Helical minibinders against a bacterial nucleotidyltransferase domain

The site on this target, a bacterial nucleotidyltransferase domain-containing protein, mixes hydrophobic side chains with arginines, aspartates and exposed strand backbone. A binder has to cover the greasy parts while giving partners to the polar groups it shields from water.

Target sequence: MTREEAIAEAVKLLSQAATPKSIILFGSHARGEAGEESDVDLLVVETSVSDAIAEMVRLRRLLSALRVPVDILVVSEDSFRYWSDTPGNVLYEAAIEGKVLYEAP

Starting binder, 82 residues: EAKEELERLIKSENGENKMEAAISFLADLYVEGEISEDELEELVIYVFRYFSGDGEIDEDDEYDARHTVRSLMKLAPILLAQ

Here is the predicted structure of the unmutated complex.
Amino acid sequence: MTREEAIAEAVKLLSQAATPKSIILFGSHARGEAGEESDVDLLVVETSVSDAIAEMVRLRRLLSALRVPVDILVVSEDSFRYWSDTPGNVLYEAAIEGKVLYEAP
Amino acid sequence: EAKEELERLIKSENGENKMEAAISFLADLYVEGEISEDELEELVIYVFRYFSGDGEIDEDDEYDARHTVRSLMKLAPILLAQ
């Protein structure tokens, strides 16, 4: 399974196992510079989340068999809106550089 | 020490979602500067291995732990501000 195939399967599983508002790919992969040791991220934006760290751990474990070569980040929609306009954080990076791979209807 | 408190947390009889709670505890310690990046990585790996579902040592546990640590470090400034 290629990196791109693993990412696509991960997005599919994440959309089924959670209720994301959107899933955003960012980092060097989003810029088309991805390599084996590239910093590649999937941001899962959920409408609301009571414990983002707990959800992140749950989703990471769910994808364990895929060995998907990305970091998985989980935030609420409110947190994403608040931080995506402020330079110097990972959510701003996702907003500026990211590619939306999934968006809820 | 952080490891001793972690072990008390994960061995408690009253905890549900013990793995998630353990990772959240470690994240709080890291964000507050109580443990280093290296300590965070070591302890997160320990937690992933402790909660292995089939009881086997698995390369996937360490892989998942390393990615979890990277995610925590990326989110740390946001977590601190909350």
């Amino acid at each position: 399974m290629t990196r791109e195939e693993a990412i696509a399967e991960a997005v599919k599983l994440l959309s089924q196992a959670a209720t994301p508002k959107s899933i955003i790919l960012f980092g060097s992969h989003a810029r088309g510079e991805a390599g084996e040791e590239s910093d590649v991220d999937l941001l899962v934006v959920e409408t609301s989340v009571s414990d983002a760290i707990a959800e992140m751990v749950r989703l990471r474990r769910l994808l364990s068999a895929l060995r998907v070569p990305v970091d998985i980040l989980v935030v609420s929609e409110d947190s994403f809106r608040y931080w995506s306009d402020t330079p110097g954080n990972v959510l701003y990076e996702a907003a500026i550089e990211g590619k939306v791979l999934y968006e809820a209807p | 020490e952080a490891k001793e408190e972690l072990e008390r947390l994960i061995k408690s009889e009253n905890g549900e979602n013990k793995m998630e709670a353990a990772i959240s505890f470690l994240a709080d310690l890291y964000v507050e500067g109580e443990i280093s990046e290296d300590e965070l990585e070591e302890l997160v790996i320990y937690v992933f291995r402790y909660f292995s579902g089939d009881g086997e040592i698995d390369e996937d546990d360490e892989y998942d732990a390393r990615h979890t640590v990277r995610s925590l470090m990326k989110l740390a400034p946001i977590l601190l501000a909350q």

All structures and outcomes here came from computed predictions of the interface, not from measurement. Binder helix 4 made most of the starting contacts, supported by helix 2. Each candidate was built from, and compared with, the best design so far, called the reference.

The first candidate carried E20→L + S24→I + D64→W. In helix 2, E20 lay against target A54 and V57, and S24 grazed target D51 and I53. In helix 4, D64 formed a salt bridge with target R60 and a hydrogen bond with target S64. With these substitutions, predicted affinity fell sharply. No reliable pose emerged, although exchanging a paired carboxylate for a bulky indole was a plausible cause.

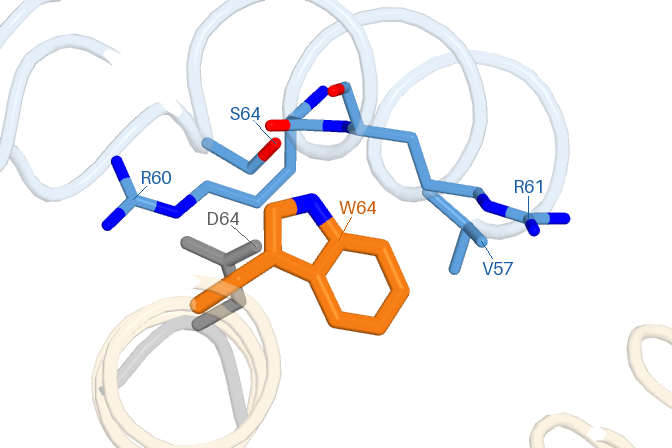
Binder D64→W near target V57, R60, R61 and S64, with the old side chain gray, the new one orange and target residues blue. The close-ups each come from a single predicted structure, whose polar contacts are dashed; a bond that most other predictions lack is treated as absent in the text.

D64→P + L75→F replaced the same aspartate and a helix 4 leucine resting on target L73. The predicted binding verdict was much worse. P64 only brushed target R60, F75 reached target F26, D71 and L73, and binder H67 lost its hydrogen bonds. Proline may have disturbed the helix, or the ring may have displaced it.

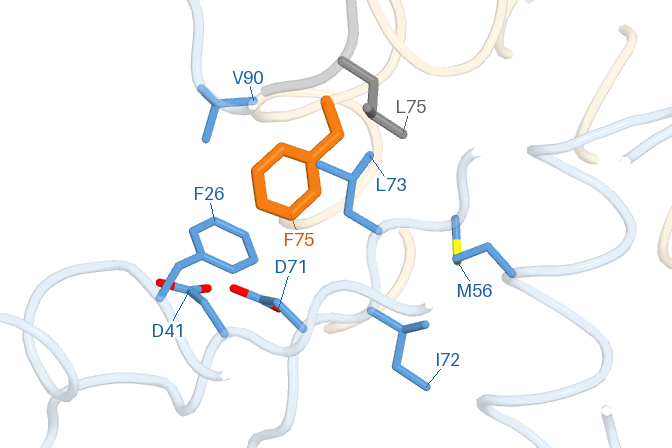
Binder L75→F near target F26, D71 and L73.

H67→W + S71→L changed the middle of helix 4. H67 had hydrogen bonded to target D71 and the backbone of target V70, and S71 to the backbone of target I72. Modelled binding was far down against the reference. The binder could not be placed with confidence, perhaps because the larger groups could not reproduce those close bonds to the strand.

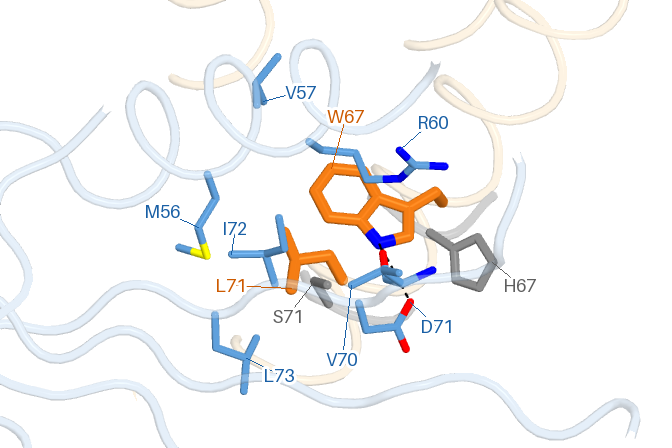
Binder H67→W + S71→L near target V70, D71 and I72.

R70→K + S71→T + I78→V altered an arginine paired with target D39 and D71, the strand-bonding serine, and an isoleucine against target W83, N89 and L91. Predicted affinity dropped steeply. K70 kept both salt bridges and V78 its neighbors, but T71 lacked the backbone hydrogen bond. That loss was a likely contributor, though not an isolated one.

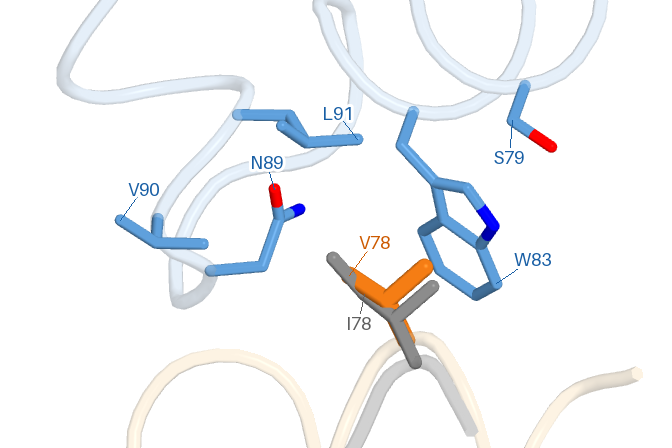
Binder I78→V near target W83, N89 and L91.

L79→A + A81→V changed the end of helix 4, where the old residues touched target I53 and W83 respectively. The computed verdict on binding was steady. Neither new residue held a lasting contact, but binder L80 took up target I53, possibly compensating.

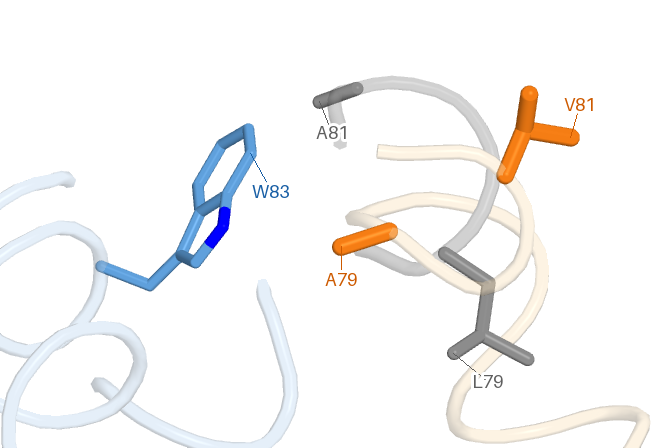
Binder L79→A + A81→V with target W83, the old binder overlaid on the new pose.

E41→A + L72→I involved a helix 3 glutamate without a regular target partner and a helix 4 leucine against target I53 and M56. Predicted binding was up, and this became the reference. Binder I72 kept target I53, binder T68 picked up target M56, and binder E20 paired with target R61. The branched isoleucine may have let the helices settle better, although an indirect effect of A41 could not be excluded.

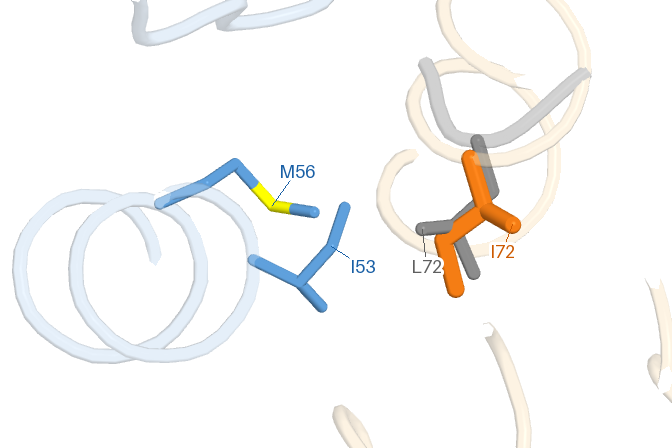
Binder L72→I near target I53 and M56.

Next came M19→L + Y63→I + R66→K. M19, in helix 2, touched target R61. In helix 4, Y63 lay against target R67 and V68 and bonded to their backbone, while R66 had no stable partner. Expected affinity stayed about where it was. L19 retained its contact and I63 kept only target R67, which binder E59 now also touched. The tyrosine's hydrogen bonds appeared dispensable.

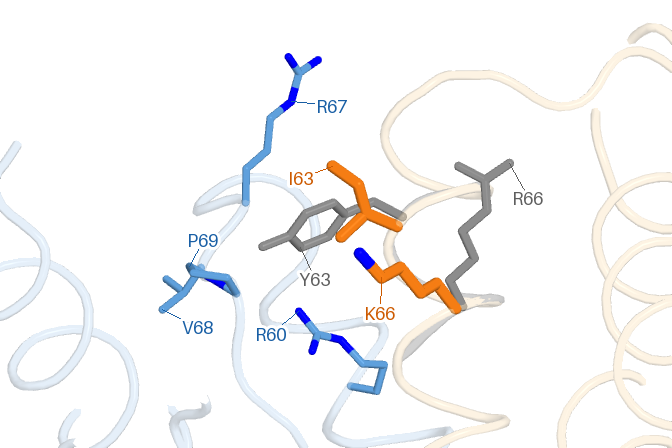
Binder Y63→I + R66→K near target R67, V68 and P69.

D64→E + L75→V lengthened the acid held by target R60 and S64 and shortened the side chain on target L73. The predicted binding verdict was worse. V75 kept its contact and E64 its salt bridge, but the bond to target S64 vanished and binder Y63 let go of target V68. Charge alone may not have replaced the aspartate's fit.

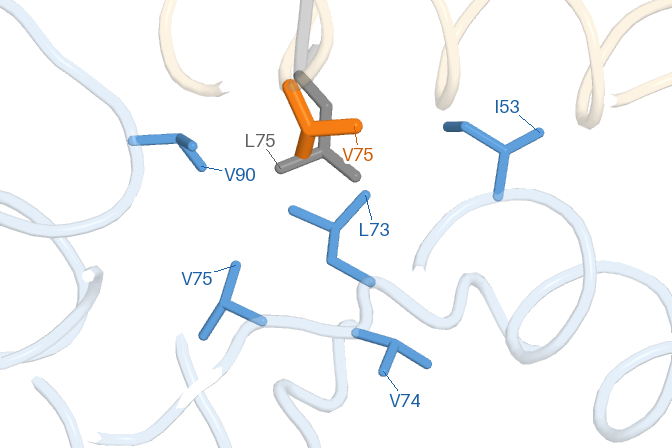
Binder L75→V near target L73, V75 and V90.

L79→I + A81→L returned to the residues facing target I53 and W83. Modelled binding was flat against the reference. Both contacts persisted, suggesting a tolerant edge of the interface.

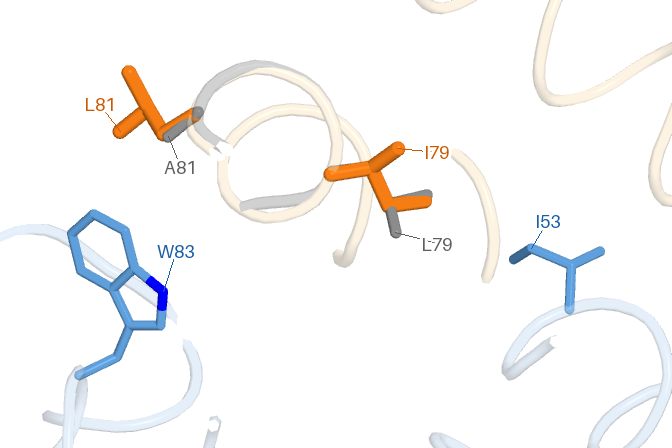
Binder L79→I + A81→L near target I53 and W83.

M19→L + L75→F changed the residues resting on target R61 and L73. Predicted affinity fell sharply. L19 kept its partner, while F75 spread across target F26, D71, I72 and L73, and binder H67 again lost both hydrogen bonds. Since M19→L had appeared in a neutral candidate, the ring was the likelier culprit, gaining contacts at the expense of polar pairing.

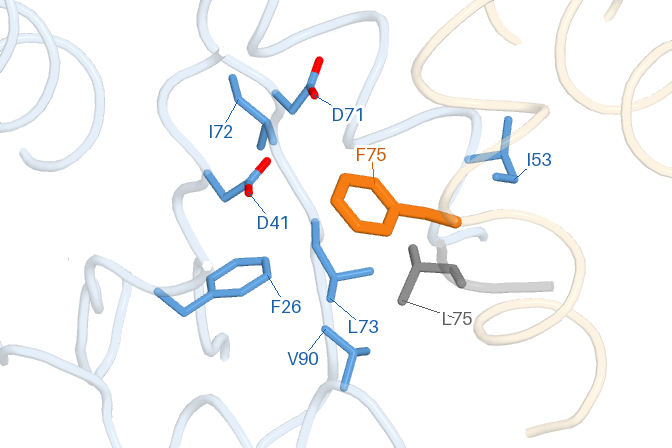
Binder L75→F near target F26, D71, I72 and L73.

M19→R + S71→K replaced the methionine on target R61 and the serine bonded to the backbone of target I72. The computed verdict on binding was much worse. R19 put a positive charge beside target R61, and K71 touched target M56 and L73 without the backbone bond. Either repulsion or the missing bond could have been responsible.

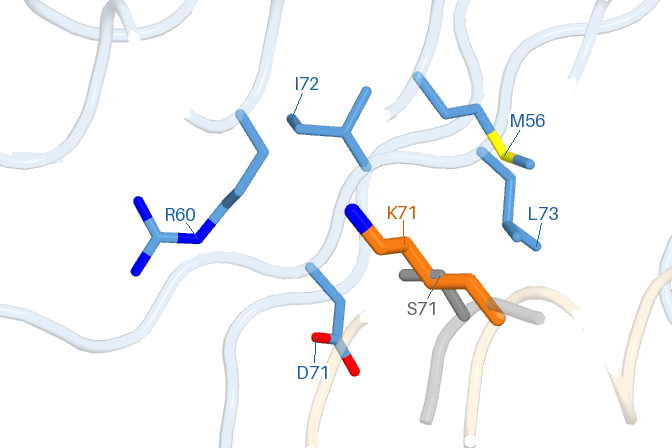
Binder S71→K near target M56, I72 and L73.

Y63→F + T68→I removed hydroxyls from two helix 4 residues, the first on target R67 and V68, the second on target M56. Predicted binding was up, and both were carried forward. F63 stayed packed without hydrogen bonds, and I68 covered target M56, V57 and R60, although binder D64 lost its salt bridge. Fuller hydrophobic coverage of the target helix probably explained the gain.

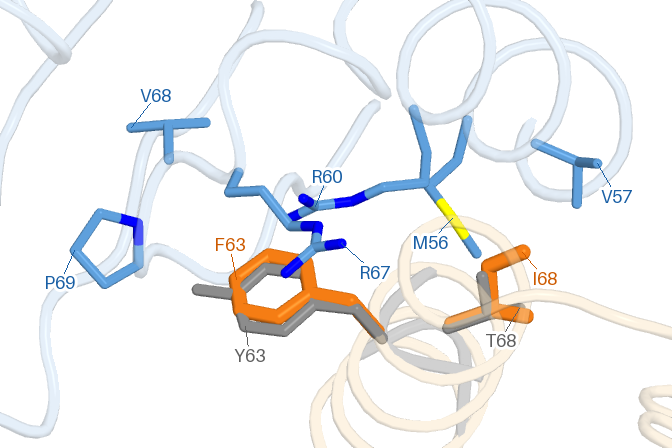
Binder Y63→F + T68→I near target M56, V57, R60, R67 and V68.

D60→E + R66→K altered a helix 4 aspartate paired with target R67 and the unengaged arginine. Expected affinity stayed about level. E60 traded the salt bridge for contact with target S64, suggesting that this ion pair was not essential.

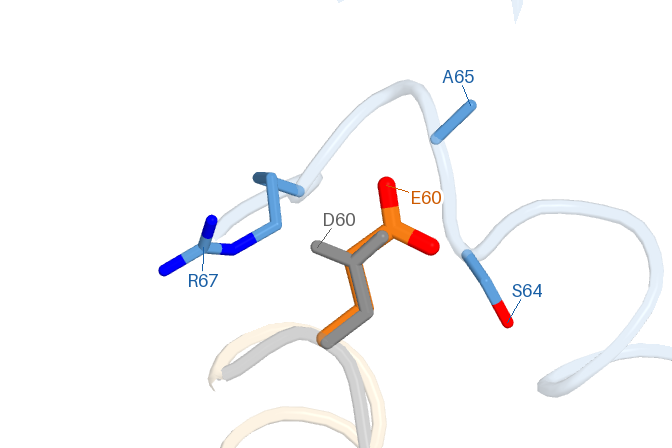
Binder D60→E near target S64, A65 and R67.

M19→L + D60→E changed the partners of target R61 and R67. The predicted binding verdict was steady. L19 stayed on target R61 and E60 again moved to target S64, so both positions seemed to accept similar side chains.

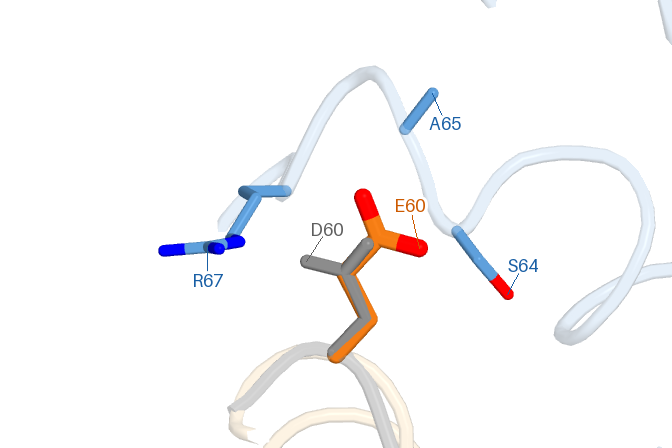
Binder D60→E beside target S64, A65 and R67.

R8→E + R49→E reversed charges in helices 1 and 3, neither in sustained contact with the target. Computed binding was flat against the reference. The glutamates also found no partners, presumably lying too far away to matter.

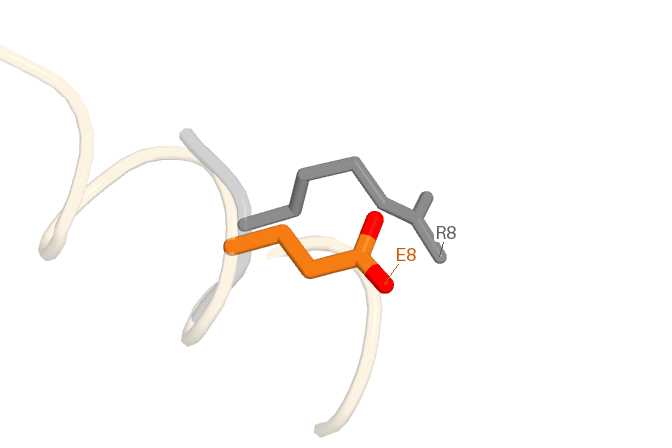
Binder R8→E, with no target residue close enough to draw.

M19→Q + I68→Y replaced the methionine on target R61 and the isoleucine on target M56, V57 and R60. Predicted affinity dropped steeply. Q19 scarcely reached its partner, while Y68 kept its neighbors and bonded to the backbone of target V57. The contacts did not clearly explain so large a loss; an oversized ring or weaker packing at binder position 19 may have contributed.

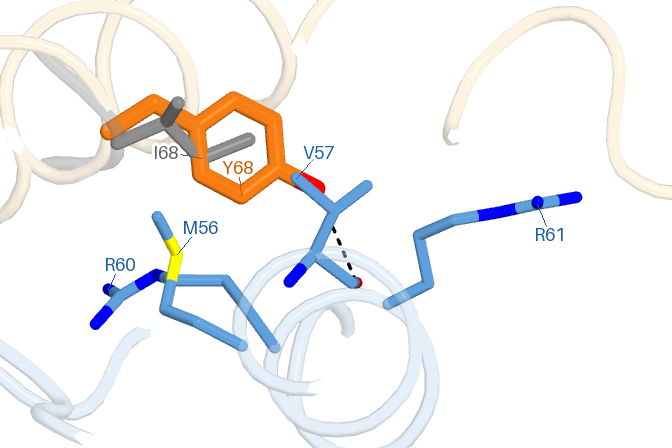
Binder I68→Y near target M56, V57, R60 and R61.

E13→L + A21→K + D60→E changed a loop residue and a helix 2 residue, both without lasting target contacts, and the aspartate paired with target R67. The predicted binding verdict was improved, making this the reference. L13 and K21 remained unengaged, E60 touched target S64 and R67, binder F63 reached target P69, and binder D64 regained its salt bridge. Since earlier candidates with D60→E were neutral, the other substitutions may have helped indirectly.

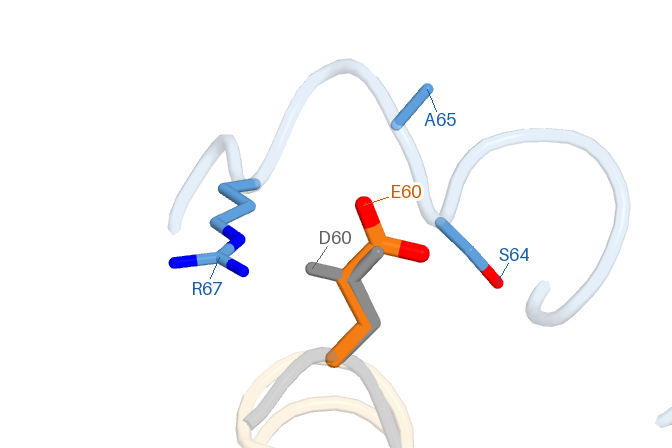
Binder D60→E alongside target S64, A65 and R67.

That candidate was the best overall, with a confidently modelled interface and predicted binding far better than at the start. It carried E13→L + A21→K + E41→A + D60→E + Y63→F + T68→I + L72→I.

Final binder: EAKEELERLIKSLNGENKMEKAISFLADLYVEGEISEDELAELVIYVFRYFSGDGEIDEEDEFDARHIVRSIMKLAPILLAQ

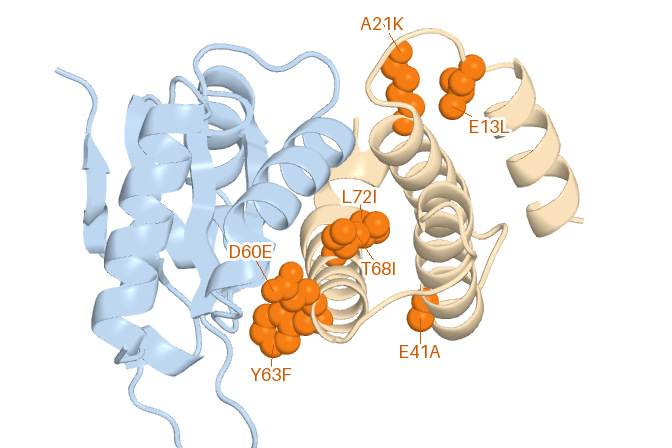
The final complex, with the target pale blue, the binder pale orange and side chains that differ from the start as orange spheres.

The predictions favored a helix 4 with closely fitted polar groups: D64 for target R60 and S64, H67 and a small S71 for the strand backbone, and positive charges at 70 and 74 for target D39, D41 and D71. Around these, they favored medium aliphatic side chains, with I68 and I72 on the target helix, L75 on target L73 and I78 by target W83. Phenylalanine sufficed at binder position 63, while helix 2 contributed E20 and methionine or leucine at 19 against target R61. Binder positions 60, 66, 79 and 81 tolerated the changes tried.

The predictions disfavored candidates with bulkier aromatics at binder positions 64, 67, 68 or 75, proline at 64, arginine or glutamine at 19, or any tested replacement of S71. Because substitutions always came in groups, these preferences for individual positions remain inferences.